# An antibody interface with KhpA

The starting design is an antibody Fv that lies across the helices and strands of KhpA, an RNA-binding protein from Clostridia. Every structure and outcome here reflects a computed view of the interface, not a laboratory measurement.

Target: MKELLKTVVKPLLHHPEELQIEESREGKKIKLEVKVDPDDMGRIIGKGGKRANAIRSVMKAKGTIDGVRIIVDIVE

Starting design: VH: EVQLVQSGAEVKKPGESLKISCKGSGYTFTYYWMGWVRQMPGKGLEWMGIISPADSETRYSPSFQGQVTISADKSITTAYLQWSSLKASDTAMYYCARGLQFGDPSMFGLWGQGTLVTVSS VL: DIVMTQTPLSSPVTLGQPASISCRSSQSLVGPNGTGYLSWLQQRPGQPPRLLIYEASNRASGVPDRFSGSGAGTDFTLKISRVEAEDVGVYYCMQRHQKPFTFGGGTKVEIK

Backbone model:
Amino acid sequence: MKELLKTVVKPLLHHPEELQIEESREGKKIKLEVKVDPDDMGRIIGKGGKRANAIRSVMKAKGTIDGVRIIVDIVE
Amino acid sequence: EVQLVQSGAEVKKPGESLKISCKGSGYTFTYYWMGWVRQMPGKGLEWMGIISPADSETRYSPSFQGQVTISADKSITTAYLQWSSLKASDTAMYYCARGLQFGDPSMFGLWGQGTLVTVSS
Amino acid sequence: DIVMTQTPLSSPVTLGQPASISCRSSQSLVGPNGTGYLSWLQQRPGQPPRLLIYEASNRASGVPDRFSGSGAGTDFTLKISRVEAEDVGVYYCMQRHQKPFTFGGGTKVEIK
Repeated sequence: MKELLKTVVKPLLHHPEELQIEESREGKKIKLEVKVDPDDMGRIIGKGGKRANAIRSVMKAKGTIDGVRIIVDIVE
Repeated sequence: EVQLVQSGAEVKKPGESLKISCKGSGYTFTYYWMGWVRQMPGKGLEWMGIISPADSETRYSPSFQGQVTISADKSITTAYLQWSSLKASDTAMYYCARGLQFGDPSMFGLWGQGTLVTVSS
Repeated sequence: DIVMTQTPLSSPVTLGQPASISCRSSQSLVGPNGTGYLSWLQQRPGQPPRLLIYEASNRASGVPDRFSGSGAGTDFTLKISRVEAEDVGVYYCMQRHQKPFTFGGGTKVEIK
């Protein structure tokens, strides 16, 4: 899950080297906490939050296929 | 100290205008949707609408479309709820609530303290 | 509009005993990605609402683990494993699957 999220997010970033993803698990739940360079926050969120929501939807769809629940939390 | 602080209680007469405010602090205001929720005395919760402060994109519940105006001023990190002509039936507690996650209109992650609006002759 | 029906209307509970609150939606709350868009809120007397559970079963930050959410599709449950005095209040379910977002009518939890 972490590697898929990297693949989806990295092309959007001006500073991909600053991308940090922390993965934690509780049974069938996987939480991915995402930090990016502050300069990249607007790009990852997108207008009206549409890009952030698309990223979450892709990851949640993959989680459903794999029988796990995905929580993507983009943090400052 | 991430918080939403609403303007104080209001006592108004029917026909008067009103603008109440919700100031967000301790977070980046433009990253989150802000919503408004009504609670009539002794009643449940009603979604009124949401705004993205970054571009002022606004969505209203059909029950409130044309009845109120939702706006935001990102320069002072403040959202507003506004009536042009209050009715006695507008008497209620009004809450602002911020989205839980960046850009996700899944509101209700963080709540203001409420603004009591009383409209009576 | 998606109608949200909560039962019971009132749940008097002995301190330390479990409580169970039901929420039924008039339509499935499952989005295209398989997520159930159902939240649970708590409103203590004289206080603003507080998010307990989002996406059917995820506890919000700082919510005690005695609160759990379950269910899928149209039938959802909030459970409090052992009711404490601070759990008194009204609990609302809310759907965010489609606009307008709608709430259940609330369930009052009280100590008997």

Numbering is sequential along each chain. Antibody residues are marked heavy or light; all others belong to KhpA.

Heavy Tyr31 and heavy Phe102 cover hydrophobic Met41 and Ile45, while heavy Trp33 rests on Gly48 and hydrogen-bonds to its backbone. Light Asn33 lies against Ser57, Lys60 and Ala61. Salt bridges join light Glu55 to Lys60 and light Arg59 to Glu26. This design is the first running best.

## The light-chain loops

Problem: What follows from aspartate in place of heavy Glu57 (CDR-H2), asparagine in place of light Gly36 (CDR-L1) and phenylalanine in place of light Asn58 (CDR-L2)?

Solution: A large predicted gain carries all three into the running best. Light Asn58 hydrogen-bonds to Lys29 and touches Ile71; phenylalanine instead packs against Lys29, Arg69 and Ile71. A ring plausibly suits their hydrocarbon portions. The other new residues make no stable contact, but individual credit is unresolved.

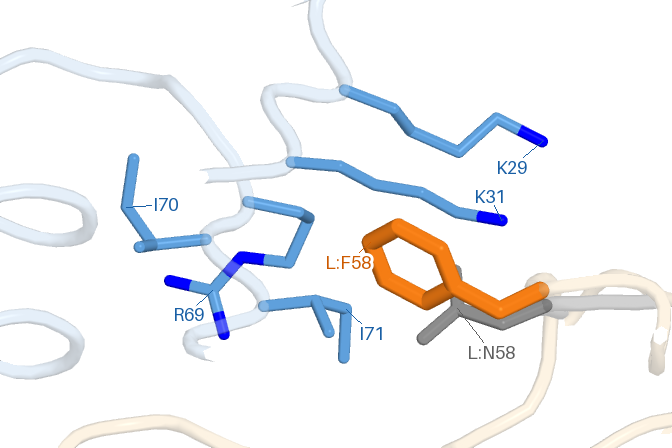
Phenylalanine (orange) in place of light Asn58 (gray), with target Lys29, Arg69 and Ile71 (blue). Here and below, any dashes link polar atoms that lie close in one sampled model; the discussion ignores those that don't recur across predictions.

Problem: Does leucine in place of light Lys99, in CDR-L3, matter?

Solution: It brings a predicted gain and joins the running best. Neither residue steadily touches KhpA. Heavy Phe102 adds packing against Ile44 and Ala52, but the contacts do not explain how.

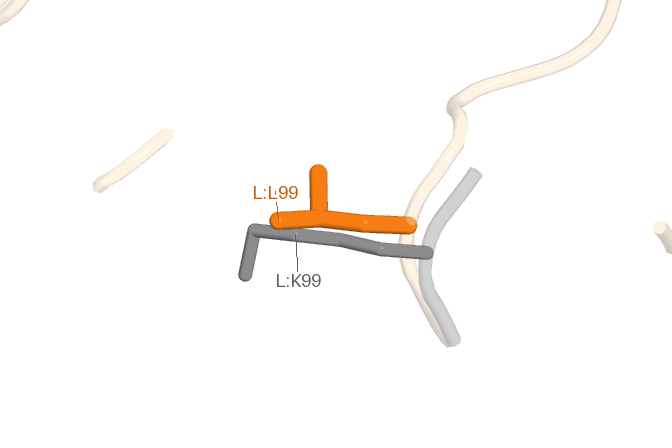
Leucine in place of light Lys99, with no target residue near enough to draw.

Problem: How does tyrosine fare in place of light Gly34, in CDR-L1?

Solution: The predicted loss is large. Tyrosine reaches Thr64, but glycine's backbone hydrogen bond to Arg69 disappears, as does heavy Trp33's hold on Gly48. The loop may need glycine's flexibility.

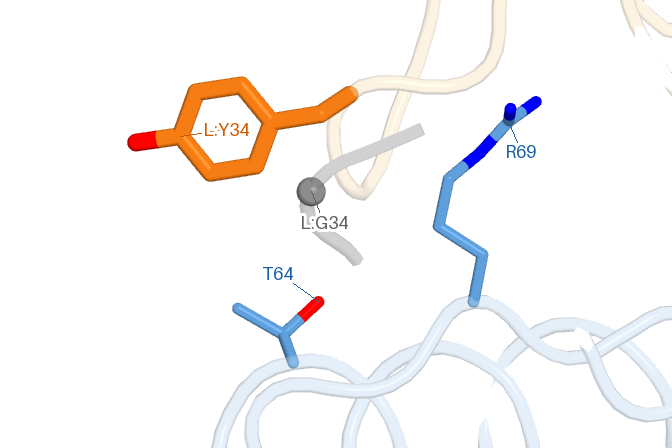
Tyrosine in place of light Gly34, near Thr64 and Arg69.

## The heavy-chain loops

Problem: What happens with serine in place of both heavy Trp33 (CDR-H1) and heavy Asp55 (CDR-H2), plus tyrosine in place of heavy Phe102 (CDR-H3)?

Solution: This design shows a large predicted loss. The pose shifts, and neither serine keeps its predecessor's contact with the Gly48 loop. Tyrosine retains Ile45 but leaves Met41, Ile44, Ala52 and Ile74 for Gly48 and Gly49. No single mutation can be blamed.

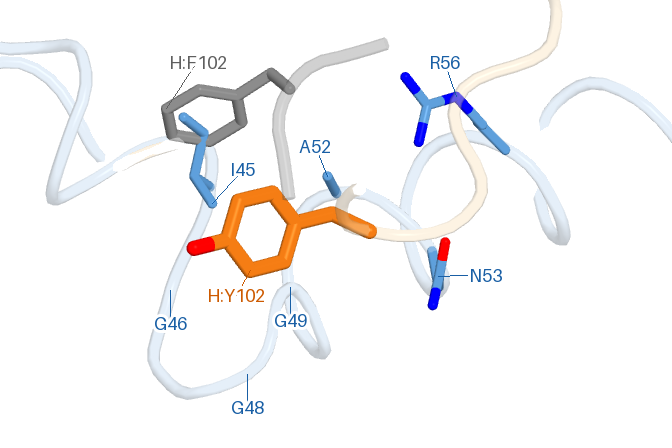
Tyrosine in place of heavy Phe102, near Ile45, Gly48 and Gly49, with the old binder overlaid on the new pose.

Problem: What does serine do in place of heavy Asp104, in CDR-H3?

Solution: It causes a large predicted loss. Aspartate only grazes Asn53 and Arg56, and serine only Arg56. The effect may be indirect, since heavy Trp33 releases Gly48 and light Asn33 loses its hydrogen bond to Ser57.

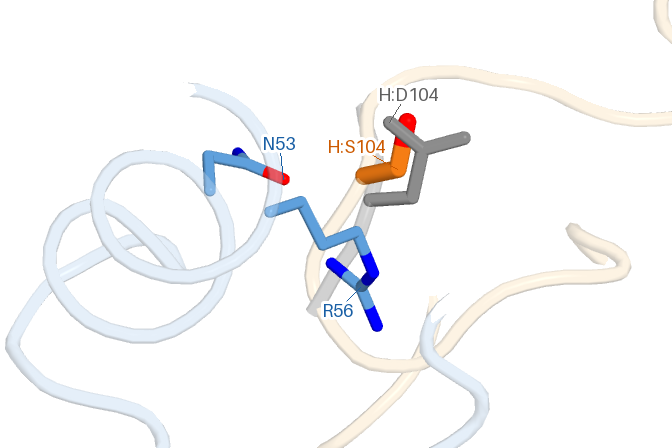
Serine in place of heavy Asp104, near Asn53 and Arg56.

## The target's strands and neighboring helix

Problem: How does methionine perform in place of light Phe58, in CDR-L2?

Solution: A large loss is predicted. The ring spans Lys29, Lys31, Arg69 and Ile71 in the running best, whereas methionine keeps only Ile71. Hydrophobicity alone seems insufficient.

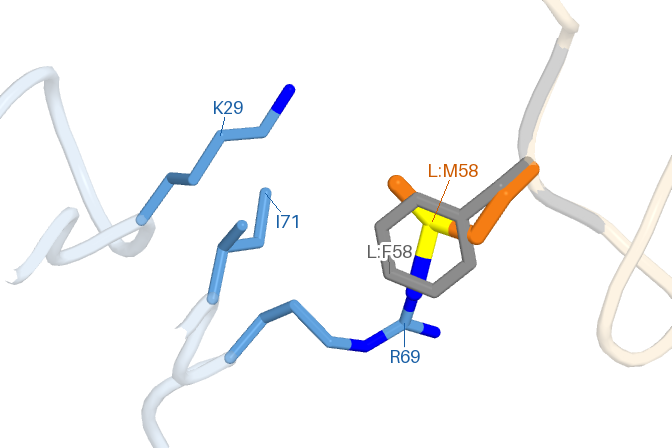
Methionine in place of light Phe58, near Lys29, Arg69 and Ile71, with the old binder overlaid on the new pose.

Problem: What comes of aspartate in place of heavy Gln101, in CDR-H3?

Solution: The result is a large predicted loss. Aspartate forms a salt bridge with Arg56, which glutamine merely brushes, but heavy Phe102 loses Ile44 and Ala52. The charge pair may come at the expense of neighboring packing.

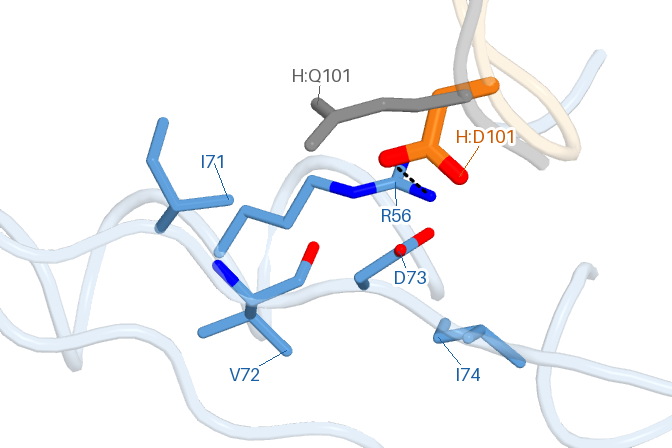
Aspartate in place of heavy Gln101, near Arg56 and Asp73.

Problem: And valine in place of light Phe58?

Solution: It gives a large predicted loss. Of the ring's partners only Ile71 remains, and light Tyr54 loses its own contact there. New hydrogen bonds elsewhere apparently cannot replace a broad aromatic face.

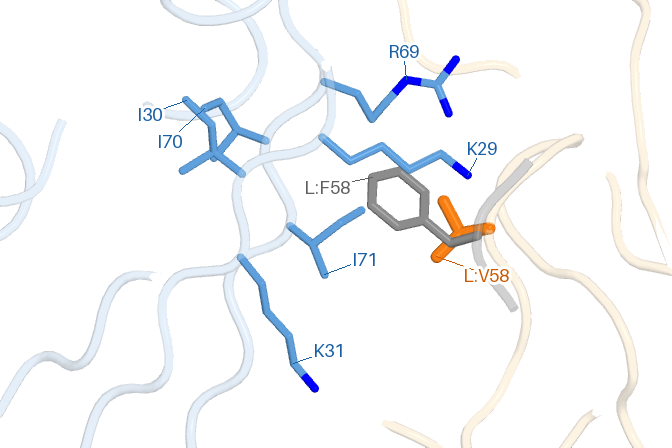
Valine in place of light Phe58, near Lys29, Lys31, Arg69 and Ile71.

Problem: What is the effect of leucine in place of light Gly34?

Solution: A large predicted loss follows. Like tyrosine, leucine trades the backbone hydrogen bond to Arg69 for packing against Thr64, suggesting that bulk disturbs this loop.

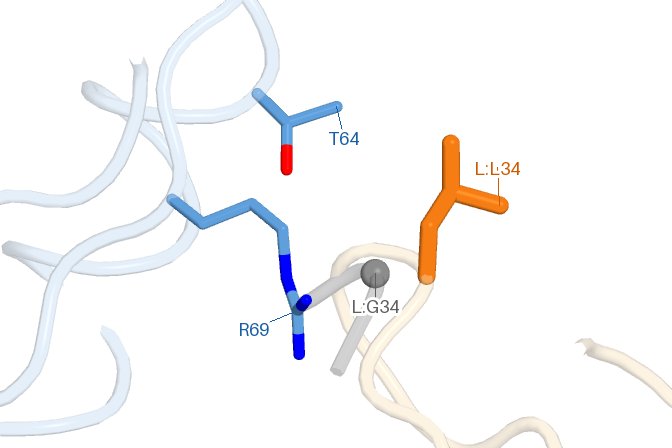
Leucine in place of light Gly34, near Thr64 and Arg69.

Problem: How does the design respond to aspartate in place of light Thr35, in CDR-L1?

Solution: It suffers a large predicted loss. Threonine skims Lys60 and Arg69, and aspartate forms salt bridges with both. However, heavy Trp33 leaves Gly48 and heavy Phe102 leaves Ala52, which may outweigh the attraction.

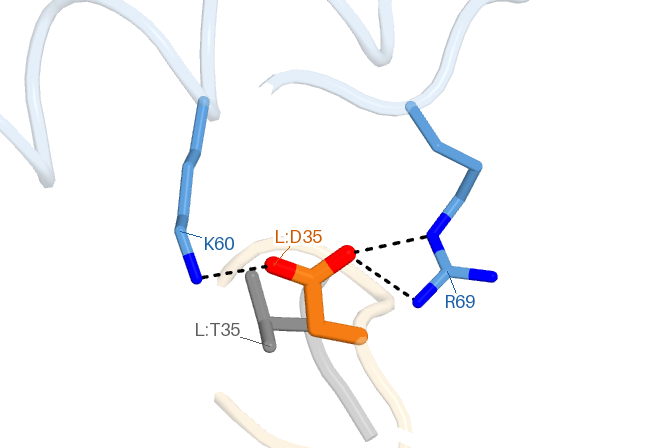
Aspartate in place of light Thr35, near Lys60 and Arg69.

## CDR-H3 and the hydrophobic patch

Problem: What about asparagine in place of heavy Asp104?

Solution: The prediction is a large loss. Glancing contacts move from Asn53 and Arg56 to Arg56 and Asp73, while heavy Trp33 again loses Gly48. Asparagine resembles aspartate in shape, so charge may matter in this background.

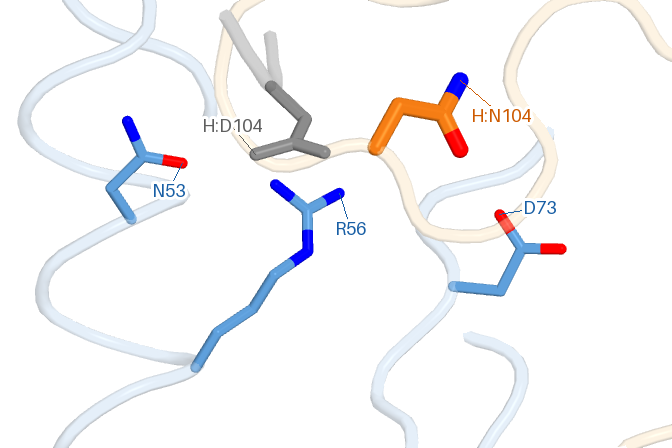
Asparagine in place of heavy Asp104, near Asn53, Arg56 and Asp73.

Problem: What results from isoleucine in place of heavy Phe102, phenylalanine in place of light Asn33 (CDR-L1) and aspartate in place of light Thr35?

Solution: Little change is predicted, so the running best stands. Isoleucine packs only against Ile45. Light Phe33 keeps the helix packing but lacks the hydrogen bond to Ser57, and light Asp35 pairs with Lys60. Opposing effects may cancel.

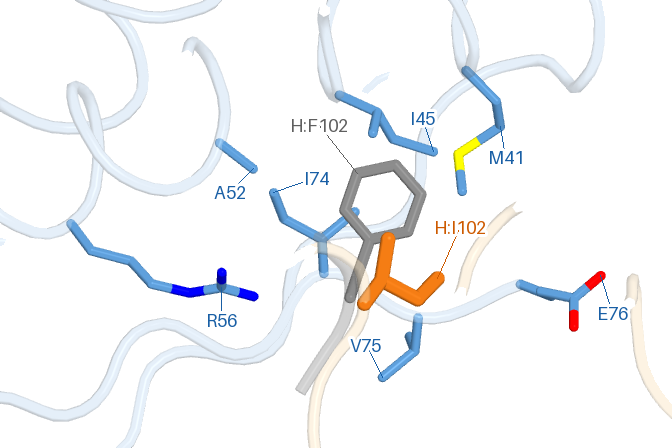
Isoleucine in place of heavy Phe102, near Met41, Ile45 and Arg56.

Problem: How does isoleucine in place of heavy Phe102 fare alone?

Solution: A predicted gain makes this the running best. Isoleucine exchanges the ring's wider contacts for Ile45 and Val75, preserving the backbone hydrogen bond to Arg56. Heavy Gln101 now hydrogen-bonds to Arg56 and packs against Asp73, so a smaller hydrophobic residue may let the loop settle.

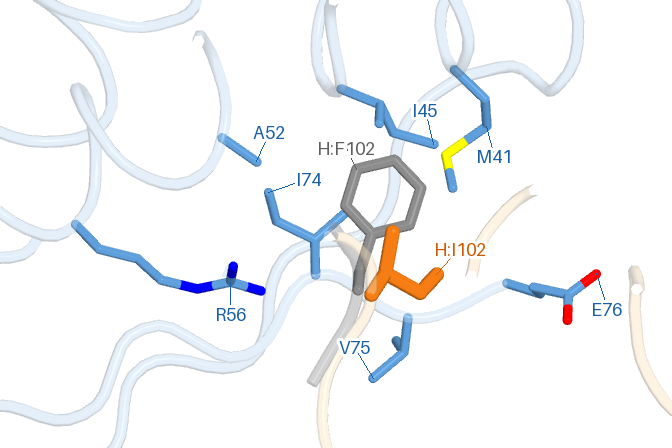
Isoleucine in place of heavy Phe102, near Ile45, Arg56 and Val75.

Problem: Within CDR-H3, what follows from glutamate in place of heavy Gly99, tyrosine in place of heavy Ile102 and aspartate in place of heavy Gly103?

Solution: Together they produce a large predicted loss. Beforehand, heavy Ile102 meets Ile45 and Val75, heavy Gly103's backbone bonds to Asn53, and heavy Gly99 has no stable contact. The new pose is too uncertain to interpret, though added bulk and charge could disrupt the loop.

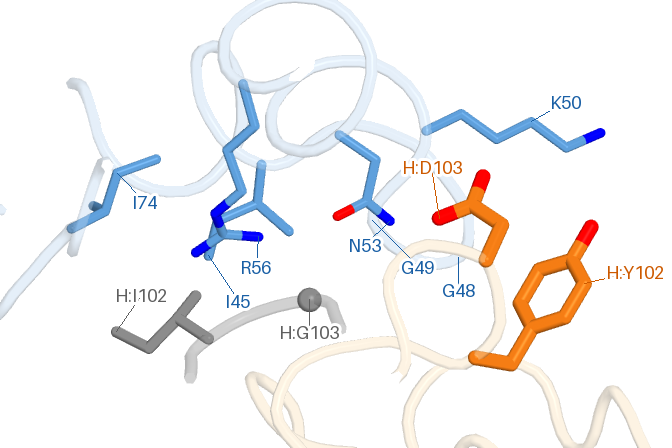
Tyrosine and aspartate in place of heavy Ile102 and heavy Gly103, overlaid on the earlier pose near Ile45, Asn53 and Arg56.

Problem: With heavy Ile102 present, what does serine do in place of heavy Asp104?

Solution: The prediction is about level, and the mutation is not kept. Both residues graze Asn53 and Arg56. Heavy Gln101 loses its bond to Arg56, but heavy Trp33 now stays on Gly48, perhaps explaining the tolerance.

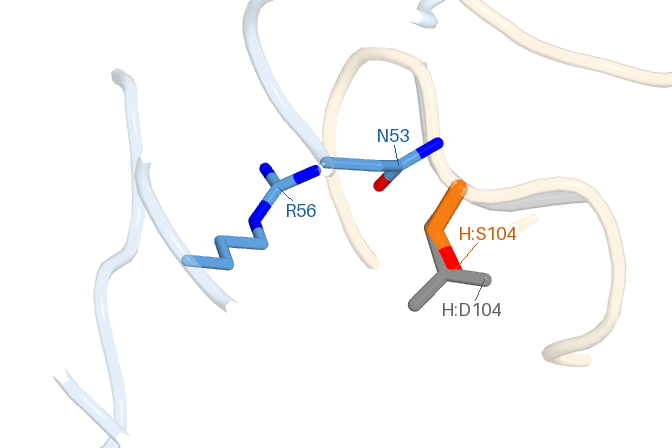
Serine in place of heavy Asp104, beside Asn53 and Arg56.

## The edges of the interface

Problem: Does leucine in place of light Ser57, in CDR-L2, matter?

Solution: Hardly any change is predicted, and serine stays. The backbone hydrogen bond to Lys29 survives. Leucine adds packing against Arg69, while heavy Gln101 loses its bond to Arg56.

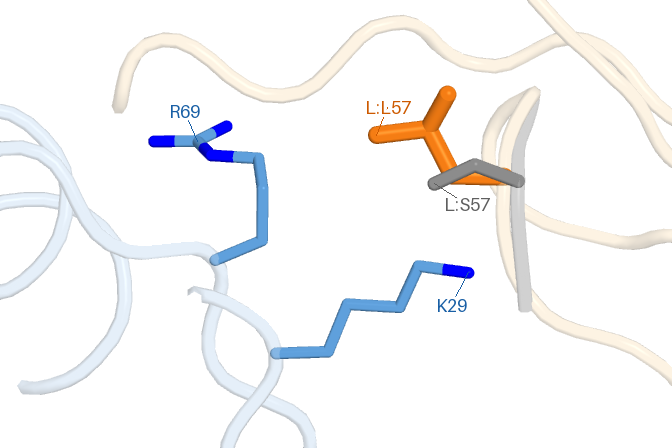
Leucine in place of light Ser57, near Lys29 and Arg69.

Problem: What happens with arginine in place of heavy Tyr27 (CDR-H1), asparagine in place of heavy Trp33 and glutamine in place of heavy Asp104?

Solution: The combination brings a large predicted loss. Arginine brushes Pro38 instead of Glu76, asparagine loses Gly48, and glutamine still only skims Asn53 and Arg56. Heavy Thr28 and heavy Tyr31 also give up contacts with Glu76. The mutations' effects cannot be separated.

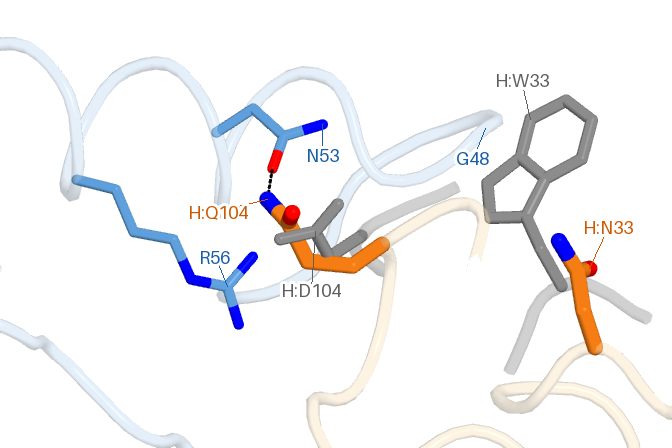
Glutamine and asparagine in place of heavy Asp104 and heavy Trp33, near Gly48, Asn53 and Arg56.

## What KhpA wants from a binder

The best design overall, a large predicted gain over the start, carries heavy Asp57, heavy Ile102, light Asn36, light Phe58 and light Leu99.

Its sequence: VH: EVQLVQSGAEVKKPGESLKISCKGSGYTFTYYWMGWVRQMPGKGLEWMGIISPADSDTRYSPSFQGQVTISADKSITTAYLQWSSLKASDTAMYYCARGLQIGDPSMFGLWGQGTLVTVSS VL: DIVMTQTPLSSPVTLGQPASISCRSSQSLVGPNGTNYLSWLQQRPGQPPRLLIYEASFRASGVPDRFSGSGAGTDFTLKISRVEAEDVGVYYCMQRHQLPFTFGGGTKVEIK

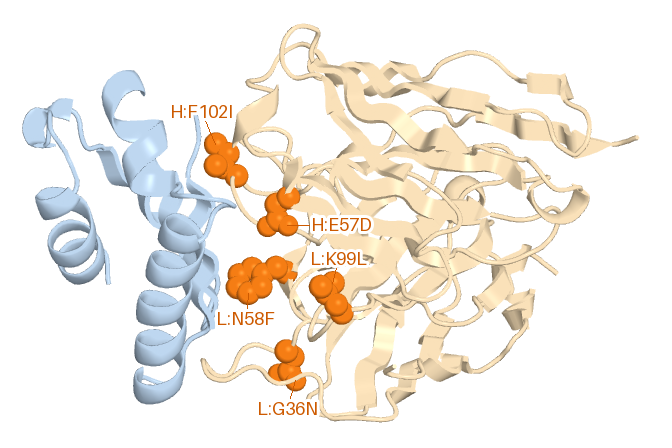
The whole complex, with KhpA pale blue, the antibody pale orange and the mutated side chains as orange spheres.

The predictions favor an aromatic ring at light position 58, across Lys29, Lys31, Arg69 and Ile71, and a compact hydrophobic residue at heavy position 102, against Ile45 and Val75. They also favor light Gly34, whose backbone bonds to Arg69, and light Leu99, for unclear reasons.

The favored design keeps heavy Trp33 on Gly48, heavy Tyr31 on Met41 and Ile45, and neutral heavy Gln101 at Arg56. Hydrogen bonds from heavy Thr28, heavy Gly103 and light Asn33, with salt bridges from light Glu55 and light Arg59, support the modelled interface.

The predictions discourage bulk at light position 34, methionine or valine at light position 58, and removing heavy Asp104's charge while heavy Phe102 remains. They also discourage aspartate alone at heavy position 101 or light position 35, where new salt bridges come with lost packing elsewhere.